Antibody substitutions against an archaeal methyltransferase domain

The target is a methyltransferase small domain-containing protein from an unclassified Candidatus Bathyarchaeota archaeon, and the sequence used may be just one domain of it. The binder is an antibody Fv, with each chain numbered sequentially. All structures and binding effects here are computed, and none is measured.

Target sequence: MSGHYYSPEPDSKLERGIVSAYLRGRRYRFVTATGVFSHKRIDNGTRLLVESMDVPAEGSFLDLGCGYGVLGVVAATLEPGLRVTMTEVNQRAAALAAENVARMRLGNAEVLTGDLYEPVGDRRFSTVVSNPPISAGMRRVVEPLVAGAVGHLEEGGLLQLVVQSNKGGRTLARMVDEHFGGHTVASKGSGYRVLVARRP

Starting antibody: VH: QVQLQESGPGLVKPSETLSLTCAVSGYSISDDFVWGWIRQPPGKGLEWIGSIFDNGFTKYNPSLKSRVTISVDTSKNQFSLKLSSVTAADTAVYYCAGAGDQPSSLYNWGQGTLVTVSS VL: QSVLTQPPSVSAAPGQKVTISCSGSSSNIGKFPVSWYQQLPGTAPKLLIYDNSKRPSGIPDRFSGSKSGTSATLGITGLQTGDEADYYCGTNDNKGYVVFGGGTKLEIK

The predicted pose of the binder on its target:
Amino acid sequence: MSGHYYSPEPDSKLERGIVSAYLRGRRYRFVTATGVFSHKRIDNGTRLLVESMDVPAEGSFLDLGCGYGVLGVVAATLEPGLRVTMTEVNQRAAALAAENVARMRLGNAEVLTGDLYEPVGDRRFSTVVSNPPISAGMRRVVEPLVAGAVGHLEEGGLLQLVVQSNKGGRTLARMVDEHFGGHTVASKGSGYRVLVARRP
Amino acid sequence: QVQLQESGPGLVKPSETLSLTCAVSGYSISDDFVWGWIRQPPGKGLEWIGSIFDNGFTKYNPSLKSRVTISVDTSKNQFSLKLSSVTAADTAVYYCAGAGDQPSSLYNWGQGTLVTVSS
Amino acid sequence: QSVLTQPPSVSAAPGQKVTISCSGSSSNIGKFPVSWYQQLPGTAPKLLIYDNSKRPSGIPDRFSGSKSGTSATLGITGLQTGDEADYYCGTNDNKGYVVFGGGTKLEIK
Repeated sequence: MSGHYYSPEPDSKLERGIVSAYLRGRRYRFVTATGVFSHKRIDNGTRLLVESMDVPAEGSFLDLGCGYGVLGVVAATLEPGLRVTMTEVNQRAAALAAENVARMRLGNAEVLTGDLYEPVGDRRFSTVVSNPPISAGMRRVVEPLVAGAVGHLEEGGLLQLVVQSNKGGRTLARMVDEHFGGHTVASKGSGYRVLVARRP
Repeated sequence: QVQLQESGPGLVKPSETLSLTCAVSGYSISDDFVWGWIRQPPGKGLEWIGSIFDNGFTKYNPSLKSRVTISVDTSKNQFSLKLSSVTAADTAVYYCAGAGDQPSSLYNWGQGTLVTVSS
Repeated sequence: QSVLTQPPSVSAAPGQKVTISCSGSSSNIGKFPVSWYQQLPGTAPKLLIYDNSKRPSGIPDRFSGSKSGTSATLGITGLQTGDEADYYCGTNDNKGYVVFGGGTKLEIK
């Protein structure tokens, strides 16, 4: 992967597309475009997380680095009583996520552009989910994501992350343990695993 | 027009692996379908074992998931079930099935094949 | 363990009608379409109803389906001796698992 997916200003020519998949018992069709992560198909990590993530019936849900919106859109669809916030730094991806929310008429979802937790200020959530960009840097991007989650979760709230088992998985797990005091592995598949940690 | 047919051994010894194949005709297995395995112990109800989706993603009944593998062979237009470490409790009729719009709307079923687990 | 609850059996005379209930929860029937299956003795299940109330081609209109809240109902009118079978409801849950009822045996007396 080139580094273009995580820039605020994408530099590729816009070509729009549709990604279709069965997720959590429903078929979804997402509008995508070139210059957005996983624009041709849902990546295996996001697929594992979306299929296994805990989605509370009520409360608040943060999809951090939402891309074109797979995790947030599925959560908002599954639980109409849930307040879903989706954040994304890539302007093209955020616009696509907002378009997907509007197309699916999801009145319980919002998309905000910005870096990590900046767009949500000091808000706390029942859960935070992410497919973090390991390739963008463990210290620069992933560690602030994990460390910041403690301050953006309600007491007893969950951080849910997906990672390649053989590519950053141990390092992410130790990082999560350092900030949360432990983790569990909720699911494994396709060379990925889902890590879950509860805010103490 | 879509037809499904199970095949595999009808007798499996305890602790061994049950292995079944489902041949699909009248439809390409790589097209937009969900393929699944369901079993029914004698005199009992239906139990979903697992499904395989587009891109090869699998989802398994959590009560069985450590013992189940479902896979697809697109070159043969087949999908398969492996269930490891079987016991007498795994004796059942095994069905393969295909879903269209919803994974639980199973339009196409095989005839079923009885697998007996006995020493 | 059956996630969806059905009565173990129902009975009625030829020509009469029956309903078969299927009780679930807000995480399954409350969110996902319900299907119904007929299983004649010694045969594979056959889809009778999908998407709560729709019939596949070849299923007569004396079979009907409905859903209200977290419960679904299969209705069969004009009962015939050939309707003697086991009937299963099925749906998805919000984790994407396929779930079935325990089955209802229909006896025609």

The site on the target spans strand residues Ser20 to Tyr22, Arg26 and Arg27, loop residues Arg24, Gly25, Glu79 and Pro80, and helix residues Arg47, Leu48, Glu51 and Leu78. Each mutant is made from, and compared with, the best design so far, called the current lead. Initially that is the starting antibody.

1. Problem: What does heavy-chain F53Y/F57M, in CDR-H2, do to the interaction? Solution: The modelled interaction gets much weaker, and the lead stays. In the lead, heavy-chain Phe53 rests against target Tyr22, and Phe57 against target Arg47 and Glu51. Tyrosine adds a hydroxyl to one ring, while methionine replaces the other with a flexible chain. Either could disturb the packing, but the mutant has no reliable pose to show how.

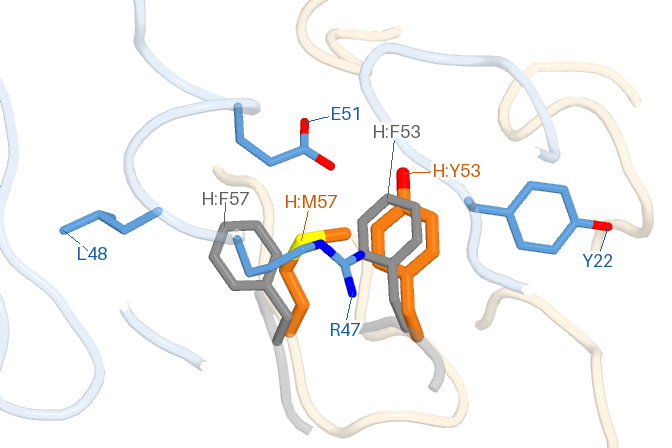
Heavy-chain F53Y/F57M laid onto the earlier pose near target Tyr22, Arg47 and Glu51, with old side chains gray, new ones orange and target residues blue. In every panel, a dashed line is a polar contact in that particular model; the text follows the consensus of the predictions, so the two can differ.

2. Problem: How does heavy-chain D32E/F57Y/S104D, touching all three heavy-chain CDRs, fare? Solution: It gives a much weaker modelled interaction and is dropped. Heavy-chain Asp32 forms a salt bridge with target Arg27 in the lead, while Ser104 has no consistent partner. Glutamate keeps the charge at 32 and tyrosine keeps the ring at 57, yet the complex cannot be placed with confidence. Even conservative substitutions may upset the fit, though the new acid at 104 could also be responsible.

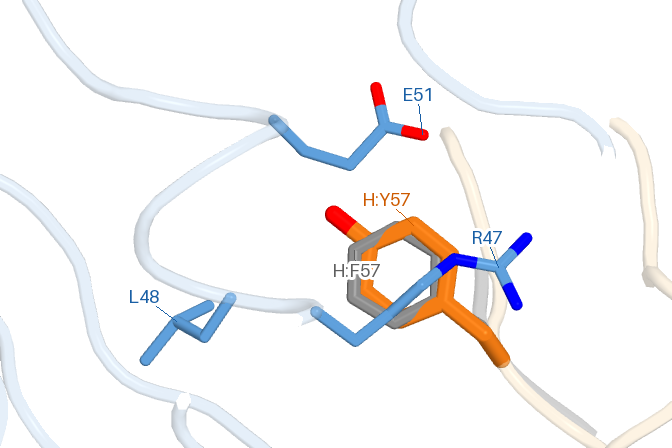
Heavy-chain F57Y with target Arg47, Leu48 and Glu51.

3. Problem: What follows from heavy-chain D32G with light-chain F32Y, both in first CDRs? Solution: The modelled interaction weakens sharply, so neither is kept. Glycine removes the carboxylate that pairs with target Arg27. Light-chain Phe32, which lies against target Gly25 and Arg26, gains a hydroxyl. The lost charge pair is a plausible cause, but the pose is uncertain and the two effects cannot be separated.

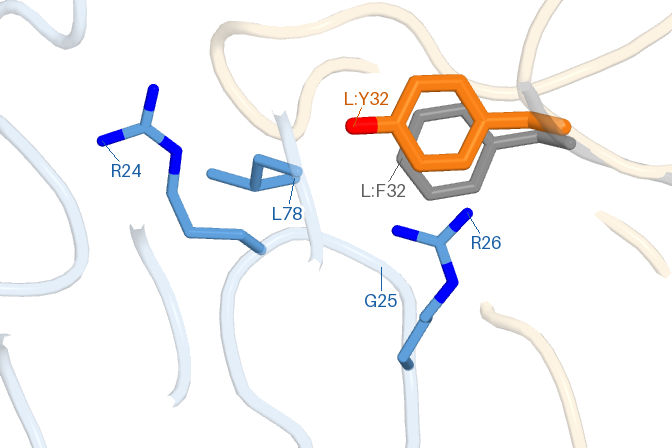
Light-chain F32Y laid onto the earlier pose beside target Arg24, Gly25, Arg26 and Leu78.

4. Problem: What is the effect of heavy-chain K59R/D101G, in CDR-H2 and CDR-H3? Solution: The lead stands, as the modelled interaction becomes far weaker. Heavy-chain Lys59 packs against target Glu51, forms a salt bridge with it and hydrogen-bonds to its backbone. The backbone of heavy-chain Asp101 bonds to target Tyr22. No dependable pose emerges. Arginine's broader tip may fit poorly, or glycine may loosen CDR-H3.

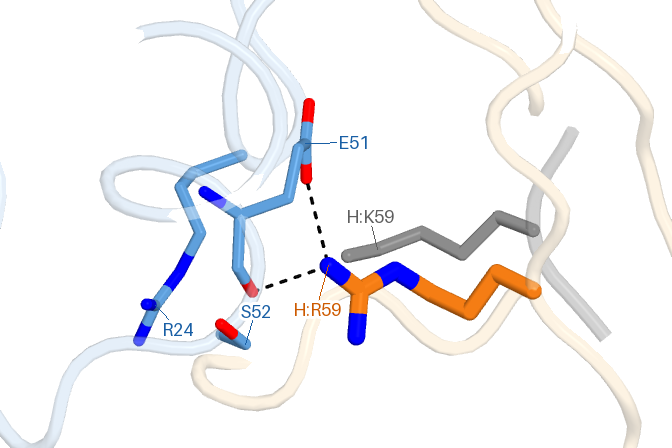
Heavy-chain K59R with target Arg24, Glu51 and Ser52.

5. Problem: How does heavy-chain D32L/F57D with light-chain K31Y, in CDR-L1, compare? Solution: Its modelled interaction is much weaker, and it is set aside. Light-chain Lys31 in the lead pairs with target Glu79, touches Leu78 and bonds through its backbone to Arg26. The mutant removes that positive charge and the negative one facing target Arg27, and puts an acid where a ring lay beside target Glu51. Poorer charge matching is a reasonable inference, although the pose is unresolved.

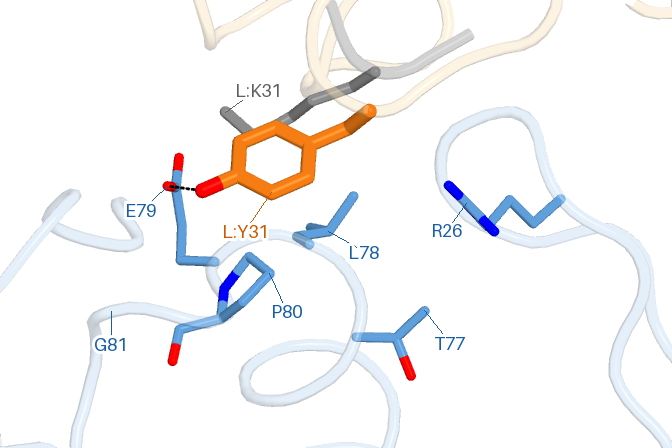
Light-chain K31Y with target Arg26, Leu78, Glu79 and Pro80.

6. Problem: What happens with heavy-chain V34P, in CDR-H1, and light-chain N94G, in CDR-L3? Solution: The modelled interaction gets stronger, and this mutant becomes the current lead. Heavy-chain Pro34 packs against target Tyr22 as valine did, and light-chain Gly94 retains the backbone hydrogen bond to target Arg24. The differences lie elsewhere in the heavy chain: the Phe33 backbone bonds to target Arg27, Phe53 meets Arg47 and Asn55 bonds to Arg41, while Pro103 leaves Tyr22. Proline restricts the backbone and may favor a useful loop shape, but neither substitution is tested alone.

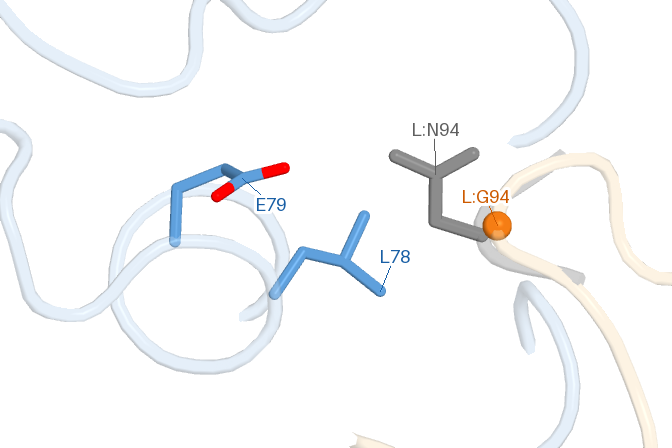
Light-chain N94G with target Leu78 and Glu79.

7. Problem: What does heavy-chain N55S/K59R, in CDR-H2, do? Solution: It makes the modelled interaction far weaker, leaving the lead in place. Heavy-chain Asn55 hydrogen-bonds to target Arg41, Asn44 and the Ile42 backbone. The shorter serine loses these bonds, keeps a backbone bond to target Ser190 and touches Arg47. Heavy-chain Arg59 bonds to the target Glu51 backbone but lacks lysine's salt bridge, and it sits near the similarly charged target Arg24. Heavy-chain Phe57 also comes off target Arg47. Lost polar contacts and repulsion probably both contribute.

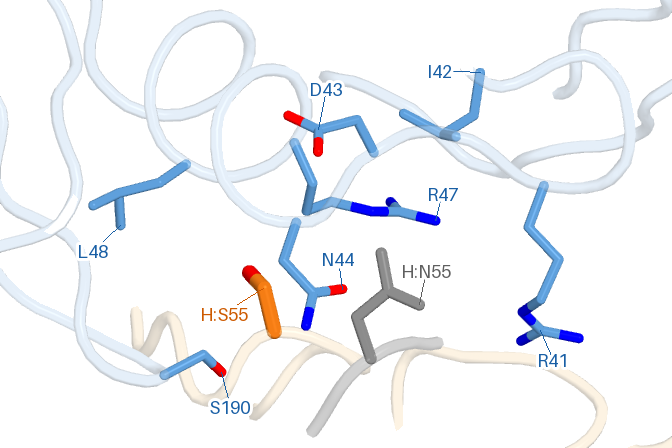
Heavy-chain N55S with target Arg41, Ile42, Asn44, Arg47 and Ser190.

8. Problem: What comes of heavy-chain S104D with light-chain G94N, which restores the starting residue? Solution: The modelled interaction gets much stronger, and both pass into the new lead. Where serine had no regular contact, heavy-chain Asp104 packs against target Tyr22 and forms a salt bridge with Arg27. Light-chain Asn94 keeps the backbone bond to target Arg24 and adds a hydrogen bond to Glu79, for which glycine has no side chain. These gains appear to outweigh the loss of heavy-chain Asn55's bond to target Ile42. S104D also appears in mutant 2, so its value may depend on the surrounding residues.

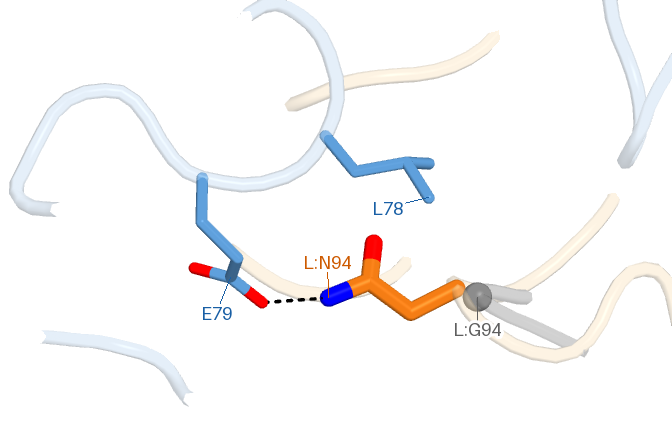
Light-chain G94N with target Leu78 and Glu79.

9. Problem: How does light-chain N92T/N94G, in CDR-L3, affect the complex? Solution: A much weaker modelled interaction results, and the lead is retained. Light-chain Thr92 still lies against target Gly25 but lacks asparagine's hydrogen bond to Tyr22. Gly94 loses the bond to target Glu79 and now only grazes Arg24. Glycine here was part of an improvement in mutant 6, so the drop may reflect threonine or the removal of both amides together.

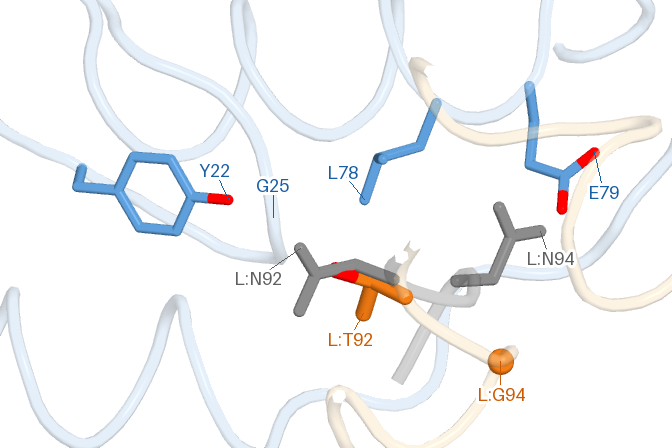
Light-chain N92T/N94G with target Tyr22, Gly25, Leu78 and Glu79.

10. Problem: What is predicted for light-chain F32Y/N94T? Solution: The modelled interaction is far weaker, and the mutant is discarded. Light-chain Phe32 packs against target Gly25, Arg26 and Leu78, whereas Tyr32 lies against Arg24 and hydrogen-bonds to Glu51. Light-chain Thr94 gives up the bonds to target Arg24 and Glu79 and merely brushes Glu51. Such different partners suggest that the antibody has shifted on the target, with the new bonds failing to compensate.

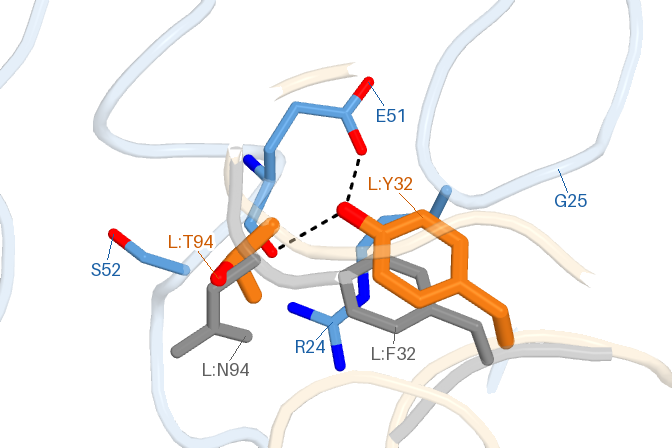
Light-chain F32Y/N94T with target Arg24, Gly25, Glu51 and Ser52, the old binder laid onto the new pose.

11. Problem: How does heavy-chain F33R/F53L with light-chain F32Y fare? Solution: The modelled interaction strengthens, and all three enter the current lead. Light-chain Tyr32 stays against target Gly25 and Arg26, loses Leu78 and gains a hydrogen bond to the Arg24 backbone. Heavy-chain Arg33 trades phenylalanine's packing against target Tyr22 for a place near the like-charged Arg27, and Leu53 hardly reaches target Tyr22 or Arg47. The backbones of heavy-chain Asp31 and Asp32 now bond to target Arg27, though Asp32 loses its salt bridge there. The bonds from heavy-chain Asn55 to target Asn44 and from light-chain Asn92 to target Tyr22 also disappear. These mixed changes do not fully explain the gain, and mutants 3 and 10 show that F32Y is no guarantee of one.

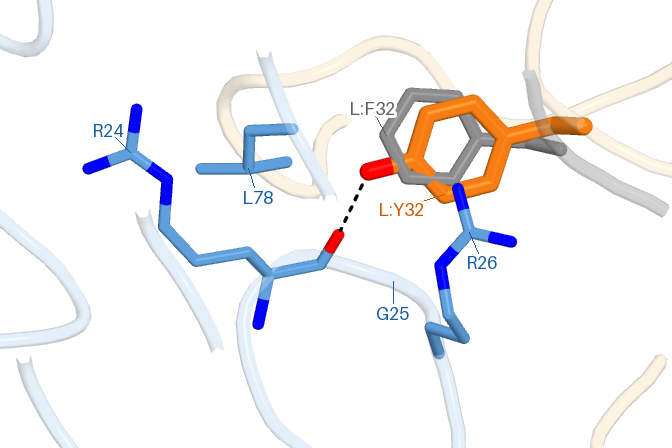
Light-chain F32Y with target Arg24, Gly25, Arg26 and Leu78.

12. Problem: What does heavy-chain D32A/L53W/F57L do? Solution: It leaves the modelled interaction much weaker, so the lead holds. Heavy-chain Asp32 in this lead touches target Ala21, bonds to the Tyr22 backbone and forms a salt bridge with Arg47. Alanine has no carboxylate for that role, tryptophan may crowd position 53, and leucine removes the flat ring against target Arg47 and Glu51. Without a trustworthy pose, these remain inferences.

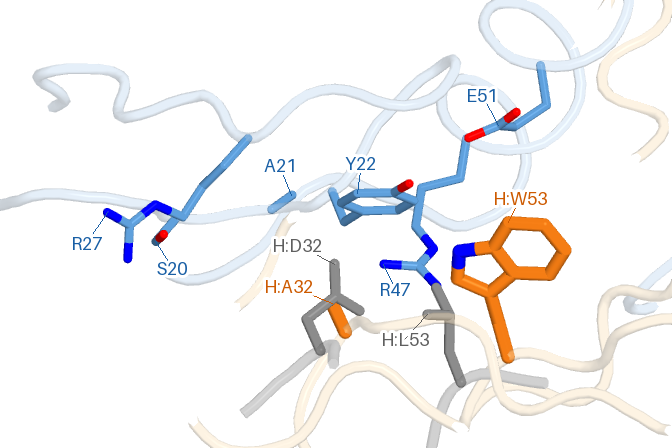
Heavy-chain D32A/L53W with target Ala21, Tyr22, Arg27, Arg47 and Glu51.

13. Problem: What is the result of heavy-chain P34S/K59R? Solution: The modelled interaction gets far weaker, and neither is carried forward. Serine is more flexible and polar than the proline lying against target Tyr22, and arginine replaces the lysine paired with target Glu51. The model settles on no clear pose. Every mutant carrying K59R fares poorly, which casts suspicion on it, although it never appears alone.

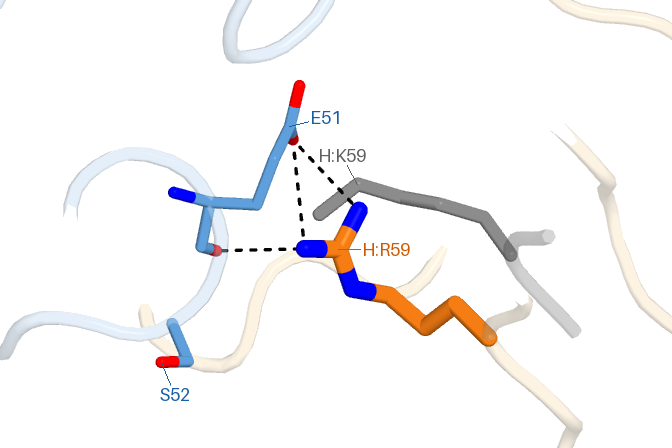
Heavy-chain K59R with target Glu51 and Ser52.

14. Problem: How does heavy-chain D31V/R33P/P34V, all in CDR-H1, compare? Solution: The lead remains, with the mutant's modelled interaction much weaker. Heavy-chain Val34 still packs against target Tyr22, but Val31 loses the backbone bond to target Arg27. Pro33 removes the like charge near Arg27 and makes no lasting contact. Heavy-chain Asp32 loses its links to the target Tyr22 backbone and Arg47, which heavy-chain Asp54 takes over, and light-chain Lys31 leaves target Leu78. Moving the proline probably reshapes the loop, at a cost greater than any relief from repulsion.

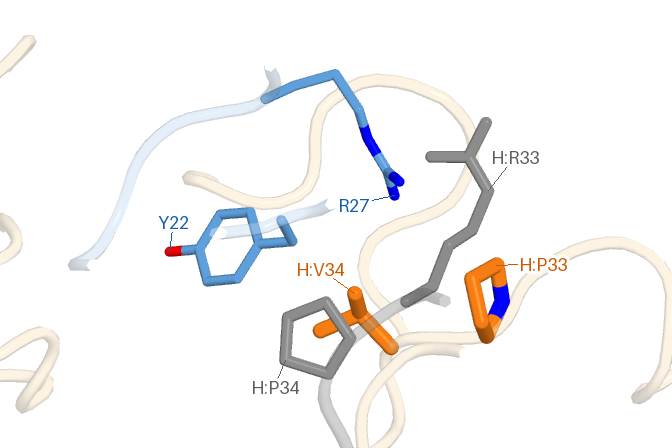
Heavy-chain R33P/P34V with target Tyr22 and Arg27.

15. Problem: What follows from heavy-chain D32Y/R33Q/L53W? Solution: The modelled interaction is much weaker, and the lead is unchanged. Glutamine removes the positive charge near target Arg27, but tyrosine cannot reproduce heavy-chain Asp32's salt bridge to target Arg47, and tryptophan adds bulk where leucine makes little contact. Lost charge pairing or crowding could be the cause; the pose is too uncertain to tell.

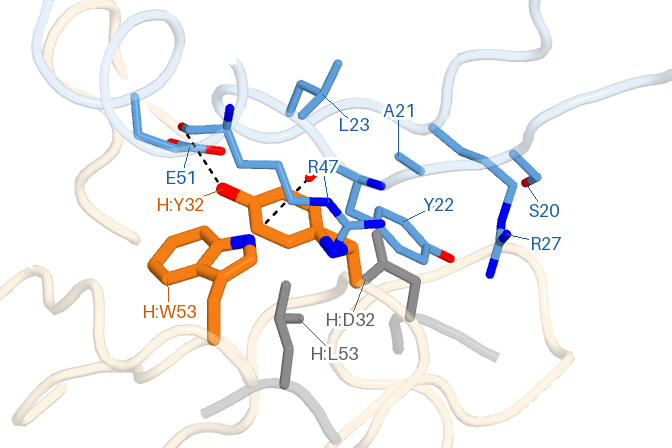
Heavy-chain D32Y/L53W with target Ala21, Tyr22, Arg27, Arg47 and Glu51.

The best design overall is mutant 11, which differs from the start by heavy-chain F33R/V34P/F53L/S104D and light-chain F32Y. Its modelled interaction is much stronger than the starting antibody's, and its interface is predicted with confidence.

Final antibody: VH: QVQLQESGPGLVKPSETLSLTCAVSGYSISDDRPWGWIRQPPGKGLEWIGSILDNGFTKYNPSLKSRVTISVDTSKNQFSLKLSSVTAADTAVYYCAGAGDQPDSLYNWGQGTLVTVSS VL: QSVLTQPPSVSAAPGQKVTISCSGSSSNIGKYPVSWYQQLPGTAPKLLIYDNSKRPSGIPDRFSGSKSGTSATLGITGLQTGDEADYYCGTNDNKGYVVFGGGTKLEIK

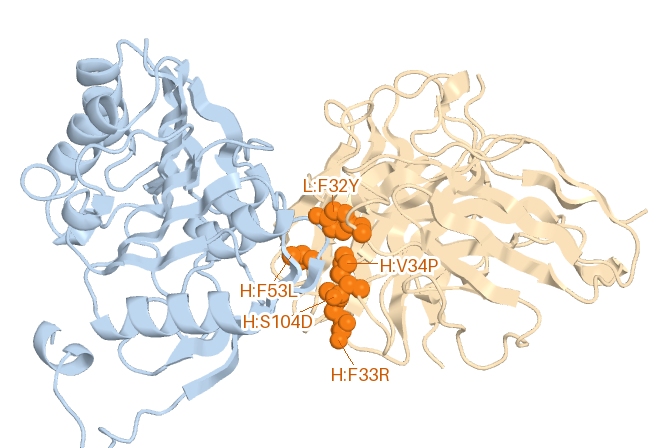
The whole final complex, with the target pale blue, the binder pale orange and side chains that differ from the start as orange spheres.

The predictions favor a binder that matches this site's charges and bonds to its exposed backbone. On the heavy chain, that means short acids at 32 and 104 facing target Arg47 and Arg27, lysine at 59 for Glu51, phenylalanine at 57 against Arg47 and Glu51, and proline at 34 against Tyr22. On the light chain, they favor lysine at 31 for target Glu79, an aromatic ring at 32 over Gly25 and Arg26, and asparagines at 92 and 94 beside Gly25 and Arg24.

They argue against replacing heavy-chain Asp32 or Phe57, using arginine at 59 or tryptophan at 53, shifting the CDR-H1 proline, and removing both of those CDR-L3 amides. Because every mutant combines substitutions, these preferences are inferred from combinations and are not established for any position alone.